Substitutions in a nanobody designed against a bacterial VOC domain protein

The target was a bacterial VOC domain-containing protein, or possibly one domain of it.

Target sequence: MPRRVALVSLLVADYDEAIAFYVGKLGFSLVEDTDMGHGKRWVVVSPGGDGTQFLLARAVGEQAEAIGRQGGGRVWLFLHTDDFAGDHARMSQAGVRFLEEPRHEAYGTVVVFEDLSGNRWDLMQPKA

Starting nanobody (VHH) sequence: QVQLQESGGGSVQPGGSLTLSCAASGYKADYYSTGWFRQAPGKENEGVAAIIILASITTYADSVKGRFTISRDNAKDTVYLRMNSLKPEDTAIYYCASKVRIRGGRYSADYWGQGTQVTVSS

This is the structural model for those sequences.
């Protein structure tokens, strides 16, 4: 049986603020949102493809120090798209913070953006 | 997109048992929570049970706890609802659903099967 990474946890301060960002600004879909008791929720969002999904995990205690720091200051996550111009425009209009102008490399078009916590992502359309 | 096909409905006497099956196909079937909803004549649709696969959690409406069991066969992408000790008030069209969310005790879902009739009567 092939292995795969099913979920990556994104540490967030608040579930609803995170949903508003990932669903409302990045255009991800809300896959799960289920009460688990004691204020804990199981919240999963998806970029829309077959790949890894994201658990929005509310940070507790010392986990709060890792909010926005999960990549250690490097680009942490890599979001591929088949419509870079459309996604870049939509995300810009929604107020997503891009750290540079798009770059046109031999391997594709890429731009770095920050999520709501400050983690850095690549948005990239690979060359066909 | 997920496609859902229910089977196993039918008529039974009070106290009887039935097992409903929901076969899922399409991509991401193994990521989505799956559940059962029912709609009795003249009543609103209500959630009955759900399995949240990645959390390994099952949930049940209070009216069916202890009588109904939801389970999943991951190898076949099939979810079962075993219904024991059936009562006349369990009579309804039962729908399999996917992308089930449960907030404040309220169930909702994005993808739905066609439904299967369960009738419990003398």
């Amino acid at each position: 049986m092939p292995r795969r990474v099913a979920l990556v946890s994104l540490l967030v301060a608040d579930y609803d603020e995170a949903i508003a960002f990932y669903v409302g600004k990045l255009g991800f879909s809300l896959v799960e949102d289920t009460d688990m008791g004691h204020g804990k929720r199981w919240v999963v969002v998806s970029p829309g493809g077959d790949g890894t999904q994201f658990l929005l995990a509310r940070a507790v205690g010392e986990q709060a120090e890792a909010i926005g720091r999960q990549g250690g200051g490097r680009v942490w996550l890599f979001l591929h798209t088949d419509d870079f111009a459309g996604d870049h425009a939509r995300m810009s209009q929604a107020g997503v913070r891009f750290l540079e102008e798009p770059r046109h490399e031999a391997y594709g078009t890429v731009v770095v953006f920050e999520d709501l916590s400050g983690n850095r992502w690549d948005l990239m359309q690979p060359k066909a | 997109q997920v496609q859902l096909q229910e089977s196993g409905g039918g008529s039974v006497q009070p106290g009887g048992s039935l097992t409903l099956s929901c076969a899922a196909s399409g991509y991401k079937a193994d990521y989505y929570s799956t559940g059962w909803f029912r709609q009795a004549p003249g009543k609103e649709n209500e959630g009955v049970a759900a399995i949240i696969i990645l959390a390994s959690i099952t949930t049940y409406a209070d009216s069916v706890k202890g009588r109904f069991t939801i389970s999943r066969d991951n190898a076949k992408d099939t979810v079962y609802l075993r219904m024991n000790s059936l009562k006349p008030e369990d009579t309804a069209i039962y729908y399999c659903a996917s992308k089930v969310r449960i907030r404040g005790g309220r169930y909702s879902a994005d993808y739905w099967g066609q439904g299967t009739q369960v009738t419990v009567s003398s």

The site comprised target strand residues Leu7, Ser29 to Met36, Arg41, Trp42 and Gln53, and loop residues Arg4, Ala6 and Gly49 to Gly51. Numbering is sequential along each chain and follows no antibody scheme. Substituted residues belong to the nanobody, and their contact partners to the target. All structures and binding effects were computed rather than measured. Each design was built on and compared with the baseline, the best design up to that point.

The first design carried I57F in CDR2. The starting nanobody could not be placed reliably, so the contacts of Ile57 were unknown. Under this variant, interaction with the target was predicted to be strongly favoured, and it became the baseline. Phe57 lay against target Met36, whose flexible, sulfur-containing side chain probably suited a broad aromatic face.

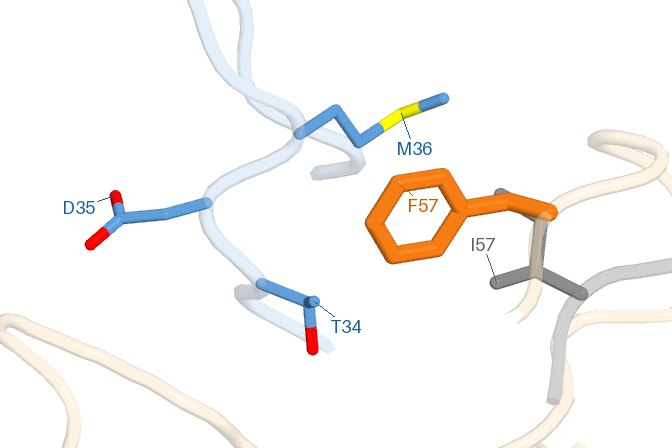
I57F is shown near target Thr34, Asp35 and Met36, with the old side chain gray, the new one orange and target residues blue. Throughout, dashed lines are the polar contacts of just the one model drawn; the discussion ignores those that don't recur across predictions.

I102L altered a CDR3 residue that rested against Thr34 and hydrogen-bonded through its backbone to Asp33, Thr34 and Asp35. Relative to the baseline, predicted binding deteriorated, and Ile102 was kept. Leucine preserved these contacts except the Asp33 bond. Isoleucine, being β-branched, may better support the extended backbone that pairs with this target strand.

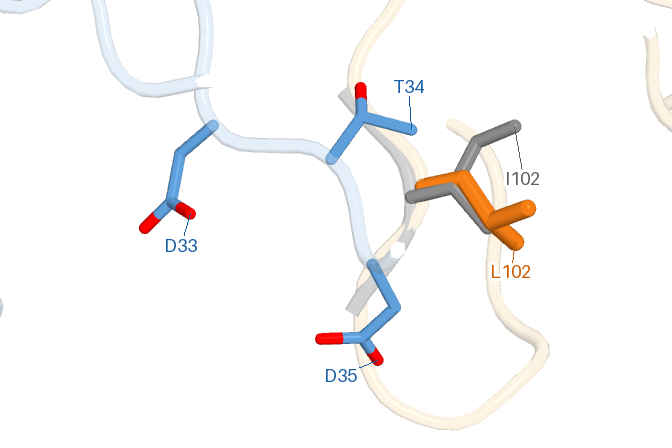
I102L is shown with target Asp33, Thr34 and Asp35.

A55F and G104Y were evaluated together. Ala55 in CDR2 had touched Met36 and Trp42, and the Gly104 backbone had bonded to Asp35. This design was predicted to bind more weakly and was set aside. Phe55 touched only Trp42, Tyr104 kept the backbone bond, and nanobody Ile102 lost its bond to Thr34. Either new ring could have disturbed the fit.

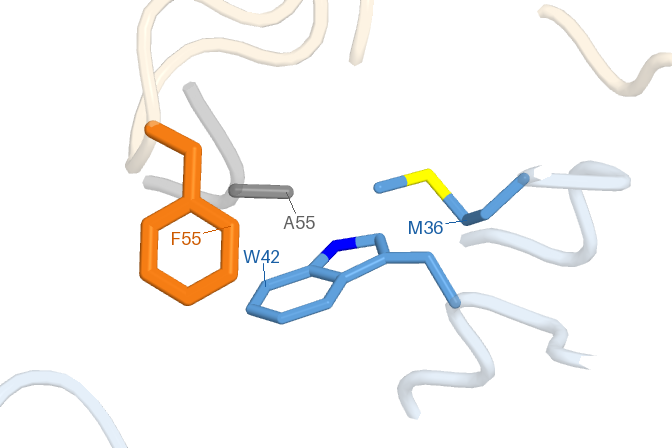
A55F is shown with target Met36 and Trp42.

The next design combined S33R in CDR1 with R101G in CDR3. The Ser33 backbone had bonded to Glu32, and Arg101 to the backbone of Leu30. Modelled binding with this pair worsened sharply, and the baseline stood. No reliable pose emerged, so crowding at position 33 could not be distinguished from loss of the side chain at 101.

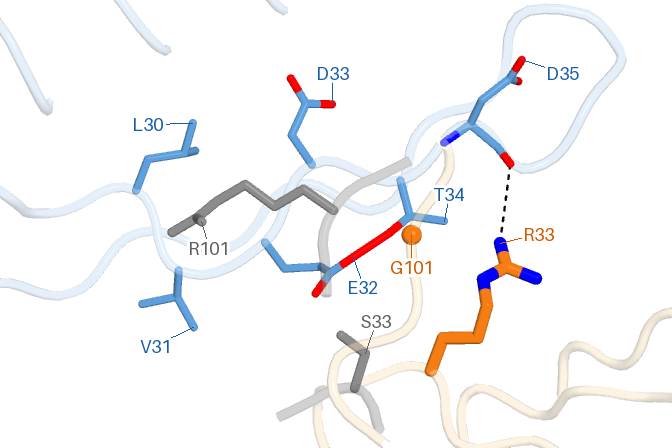
S33R and R101G are shown with target Leu30 to Asp35.

R103K replaced a CDR3 arginine that formed salt bridges with Asp33 and Asp35 while lying against the like-charged target Arg41. When it was introduced, the predicted complex was far weaker, and Arg103 was retained. The nanobody no longer had a well-defined placement. Since lysine preserves the charge, the site probably needed arginine's flat guanidinium group, which can span two carboxylates and stack against another arginine.

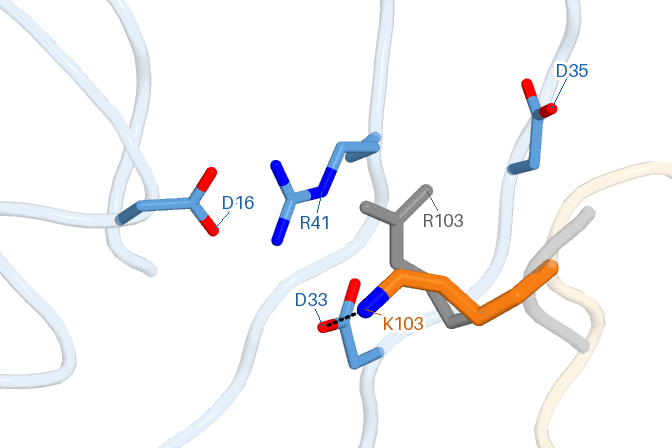
R103K is shown with target Asp16, Asp33, Asp35 and Arg41.

S33T, I102T and R103K together changed the residues bonded to Glu32, paired with Asp33 to Asp35, and bridging the two aspartates, respectively. Interaction was predicted to be strongly disfavoured, and none was adopted. The pose was again unresolved. R103K had done as much alone, so little could be learned about the threonines.

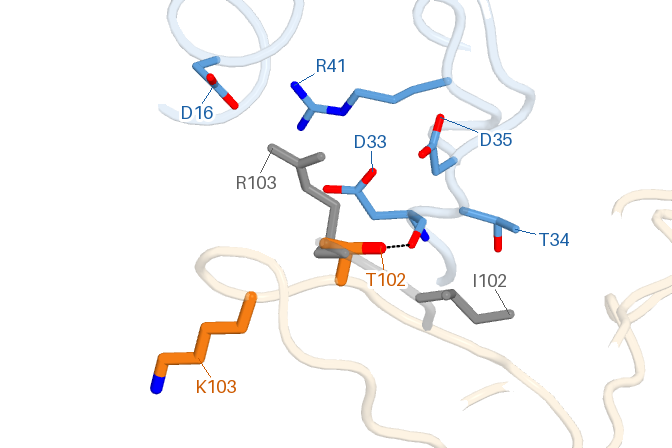
I102T and R103K are shown with target Asp16, Asp33 to Asp35 and Arg41.

S33P and R103Y revisited the backbone bond to Glu32 and the aspartate salt bridges. Relative to the baseline, computed binding deteriorated greatly, and both were discarded. No dependable pose was found. Proline lacks a backbone NH and tyrosine lacks a positive charge, so either could have been responsible.

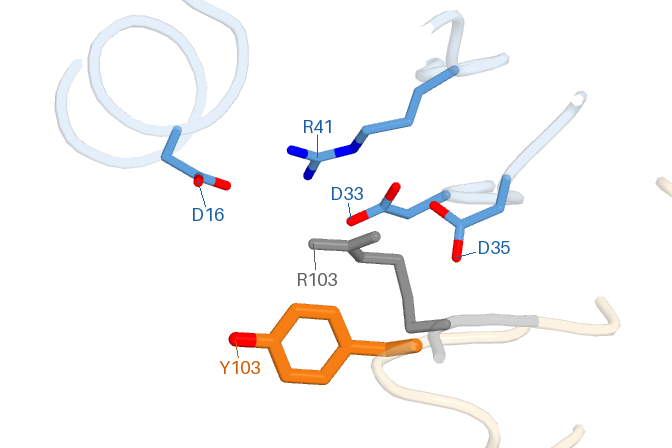
R103Y, laid onto the baseline pose, is shown with target Asp16, Asp33, Asp35 and Arg41.

Y31L was evaluated with I102S. Tyr31 in CDR1 had bonded to Arg4 and lain against it, Ala6 and Gln53, while Ile102 ran alongside Asp33 to Asp35. This design was expected to bind more weakly and was not retained. Leu31 only grazed its neighbours, and Ser102 still touched Thr34 but kept only the Asp33 bond. Both smaller side chains may have loosened the interface.

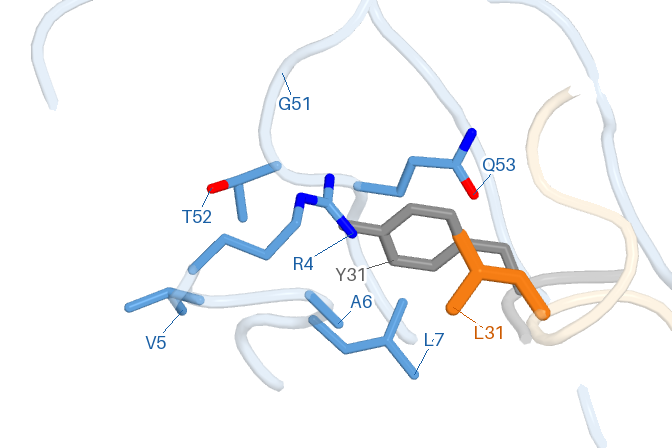
Y31L is shown with target Arg4, Ala6 and Gln53, among others.

K99R changed a CDR3 lysine that rested against Val31. Predicted binding with K99R improved, giving a new baseline. Arg99 kept that contact and added a hydrogen bond to the Leu30 backbone, plausibly because its longer side chain offered more donors to the strand edge.

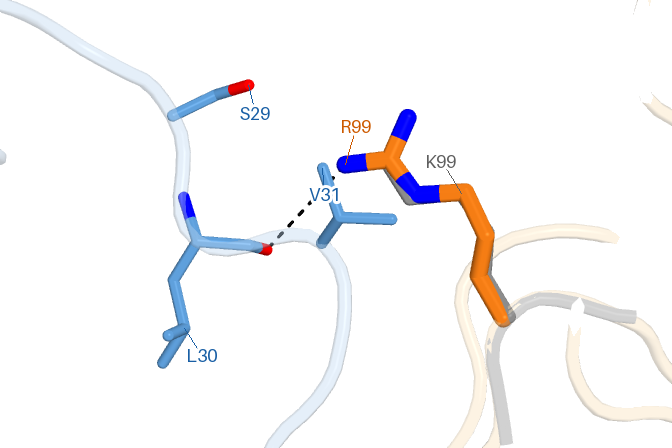
K99R is shown with target Ser29, Leu30 and Val31.

R99G and R101K replaced two arginines that both bonded to the Leu30 backbone, with Arg99 also touching Val31 and Arg101 touching Leu30 and Glu32. When they were introduced, the modelled complex was tighter, and both were carried forward. Gly99 made little contact, whereas Lys101 lay against Leu30 and Asp33 and bonded to the Val31 backbone. Nanobody Tyr31 gained contact with Val31, and Tyr32 exchanged Val31 for Leu7 and a backbone bond to Glu32, while Leu54 lost Leu7. This rearrangement may have outweighed the lost arginine bonds, but neither substitution could be credited alone.

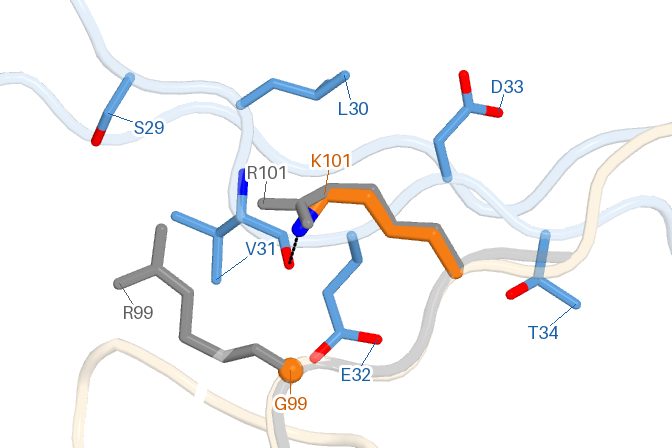
R99G and R101K are shown with target Ser29 to Thr34.

F57I returned the residue lying against Met36 to isoleucine. Under this variant, interaction was predicted to be strongly disfavoured, and Phe57 stayed. Ile57 still touched Met36, but the preceding contact changes at nanobody Tyr31, Tyr32 and Leu54 were reversed. The ring therefore seemed to help seat the whole nanobody in a way that mere hydrophobic contact did not.

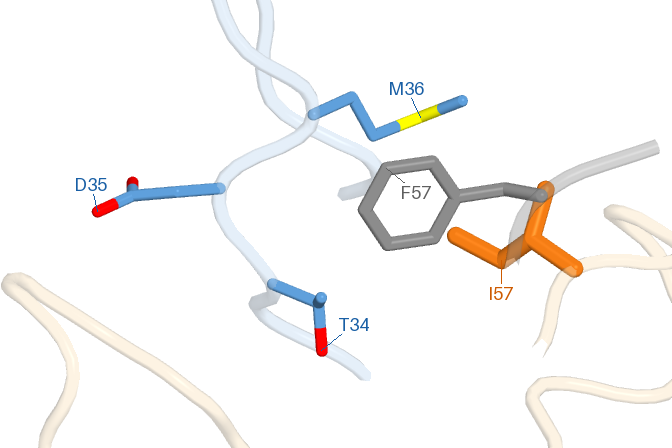
F57I is shown with target Thr34, Asp35 and Met36.

The next design carried I52Y, A55I and G99R. Ile52 in CDR2 had touched Thr34 and Trp42, Ala55 had touched Met36 and Trp42, and Gly99 had skimmed Val31 and Glu32. Relative to the baseline, predicted binding improved, and all three were adopted. Tyr52 kept the earlier contacts, reached Glu32 and hydrogen-bonded to Thr34, while Ile55 touched only Trp42. Arg99 lay against Val31 and bonded to Ser29 and the Leu30 backbone. Nanobody Tyr27, Lys28 and Ala29 gained contacts with the Gly49–Asp50 loop as Tyr31 and Tyr32 lost some of theirs. The added hydrogen bonds probably helped, although individual contributions were not separated.

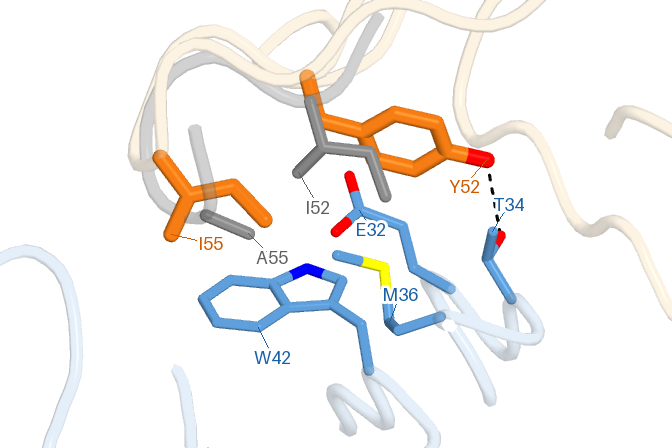
I52Y and A55I are shown with target Glu32, Thr34, Met36 and Trp42.

Y52P, F57I and Y107F were evaluated together. Tyr52 had spanned Glu32, Thr34 and Trp42, Phe57 had touched Met36, and Tyr107 had no persistent partner. This design was predicted to bind far more weakly and was dropped. Pro52 scarcely reached the target, Ile57 still touched Met36, and Phe107 remained without a partner. Nanobody Tyr27 and Lys28 lost their loop contacts, while Tyr31 engaged Arg4 and Gln53. Removal of the CDR2 rings was the likely cause, as F57I alone had already been costly.

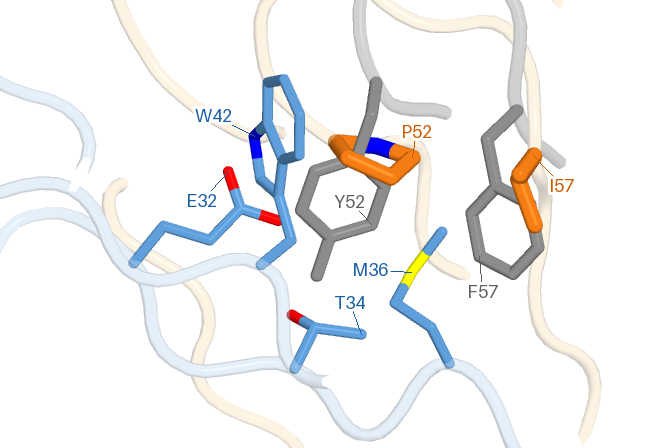
Y52P and F57I are shown with target Glu32, Thr34, Met36 and Trp42.

S33R was then tested alone, replacing a serine that by now lay against Glu32 and bonded to it through both backbone and side chain. Computed binding with S33R worsened sharply, and Ser33 was kept. No stable placement was obtained. Although arginine complements the charge of glutamate, it was probably too large for this close approach.

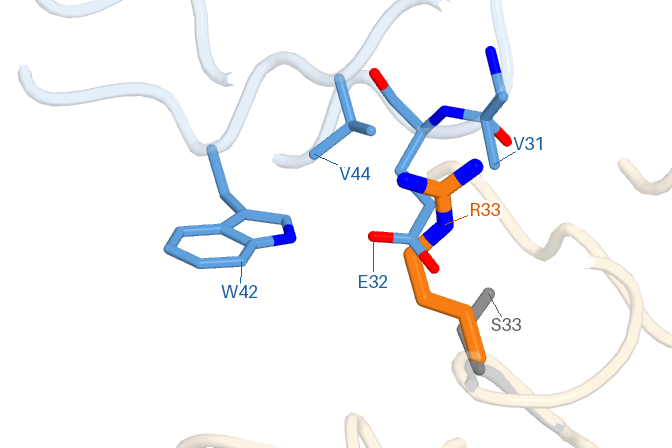
S33R, laid onto the baseline pose, is shown with target Val31, Glu32, Trp42 and Val44.

R103S replaced the arginine bridging Asp33 and Asp35. When it was introduced, the predicted complex was far weaker, and the baseline was unchanged. The pose became uncertain, presumably because a short, neutral side chain could not replace the salt bridges.

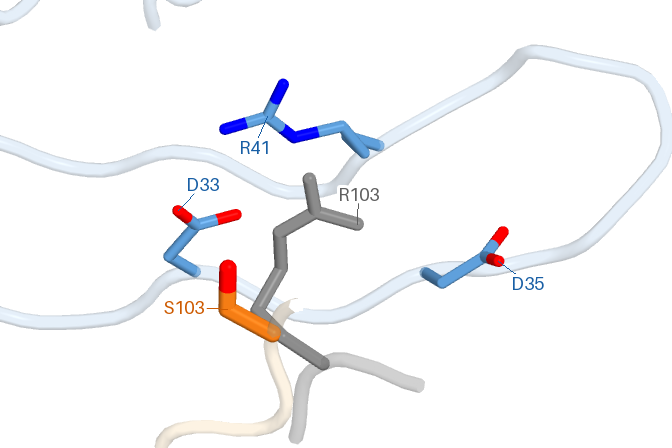
R103S is shown with target Asp33, Asp35 and Arg41.

Y52G removed the side chain that contacted Glu32, Thr34 and Trp42. Interaction was predicted to be strongly disfavoured, and Tyr52 was retained. Gly52 only brushed Glu32 and the pose shifted, with nanobody Tyr27 and Lys28 leaving the Gly49–Asp50 loop and Tyr31 gaining contacts instead. The tyrosine thus appeared to support the orientation of the whole binder.

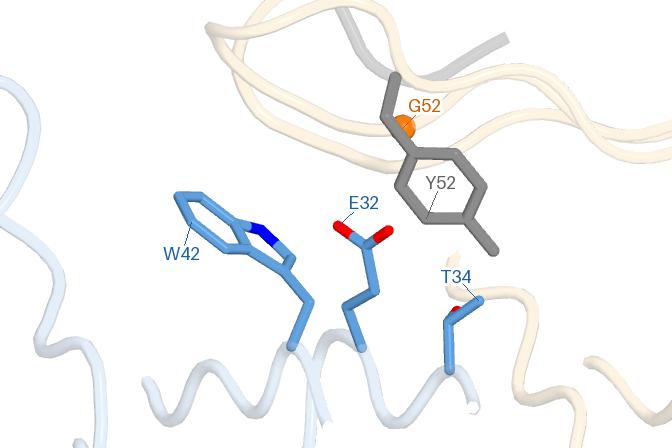
Y52G is shown with target Glu32, Thr34 and Trp42.

A29L, K101R and I102T were combined. The Ala29 backbone had bonded to Asp50 and Gln53, Lys101 to the Leu30 and Val31 backbones, and the Ile102 backbone to Asp33 through Asp35. Relative to the baseline, modelled binding deteriorated greatly, and none was kept. With no trustworthy pose, the cause could not be assigned, although Arg101 had been tolerated in earlier baselines.

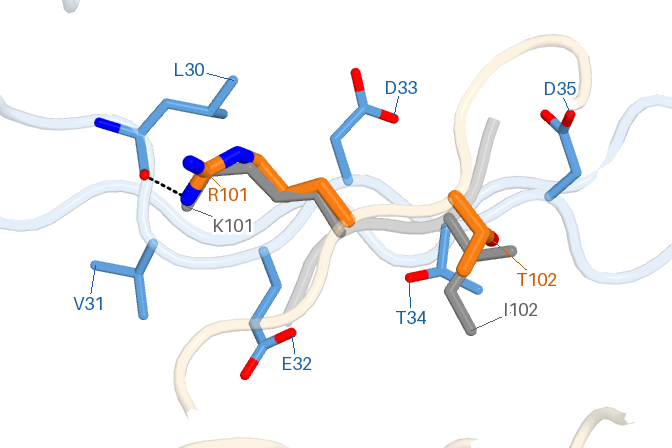
K101R and I102T are shown with target Leu30 to Asp35.

The best design overall differed from the start by I52Y, A55I, I57F, K99R and R101K. It had a confidently modelled interface and far better predicted binding.

Final sequence: QVQLQESGGGSVQPGGSLTLSCAASGYKADYYSTGWFRQAPGKENEGVAAIYILISFTTYADSVKGRFTISRDNAKDTVYLRMNSLKPEDTAIYYCASRVKIRGGRYSADYWGQGTQVTVSS

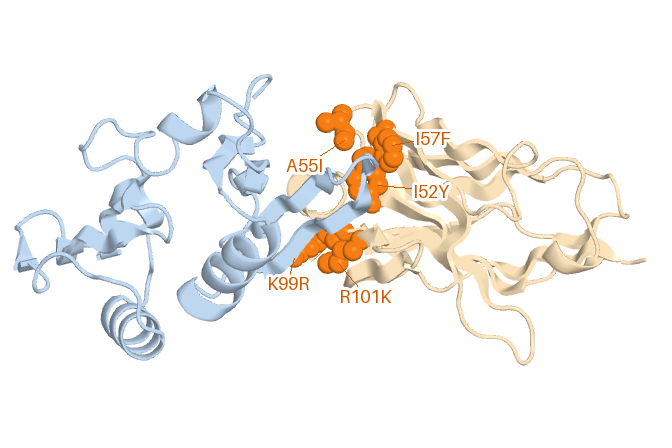
The final complex is shown with the target pale blue, the nanobody pale orange and side chains differing from the start as orange spheres.

The predictions favoured a binder whose CDR3 followed the target strand from Ser29 to Asp35. Arginine at 103 engaged the two aspartates, isoleucine at 102 supported backbone pairing, and Arg99 and Lys101 offered long hydrogen-bond donors to the strand edge, although position 99 also tolerated glycine alongside Lys101. In CDR2 they favoured aromatic rings, with tyrosine at 52 across Glu32, Thr34 and Trp42 and phenylalanine at 57 against Met36. Ile55 and the contacts of nanobody residues 27 to 29 with the Asp50 loop were not tested in isolation. Position 33 appeared to need a small, polar serine beside Glu32. The predictions argued against bulk at 33, loss of either CDR2 ring, and even conservative replacement of Ile102 or Arg103.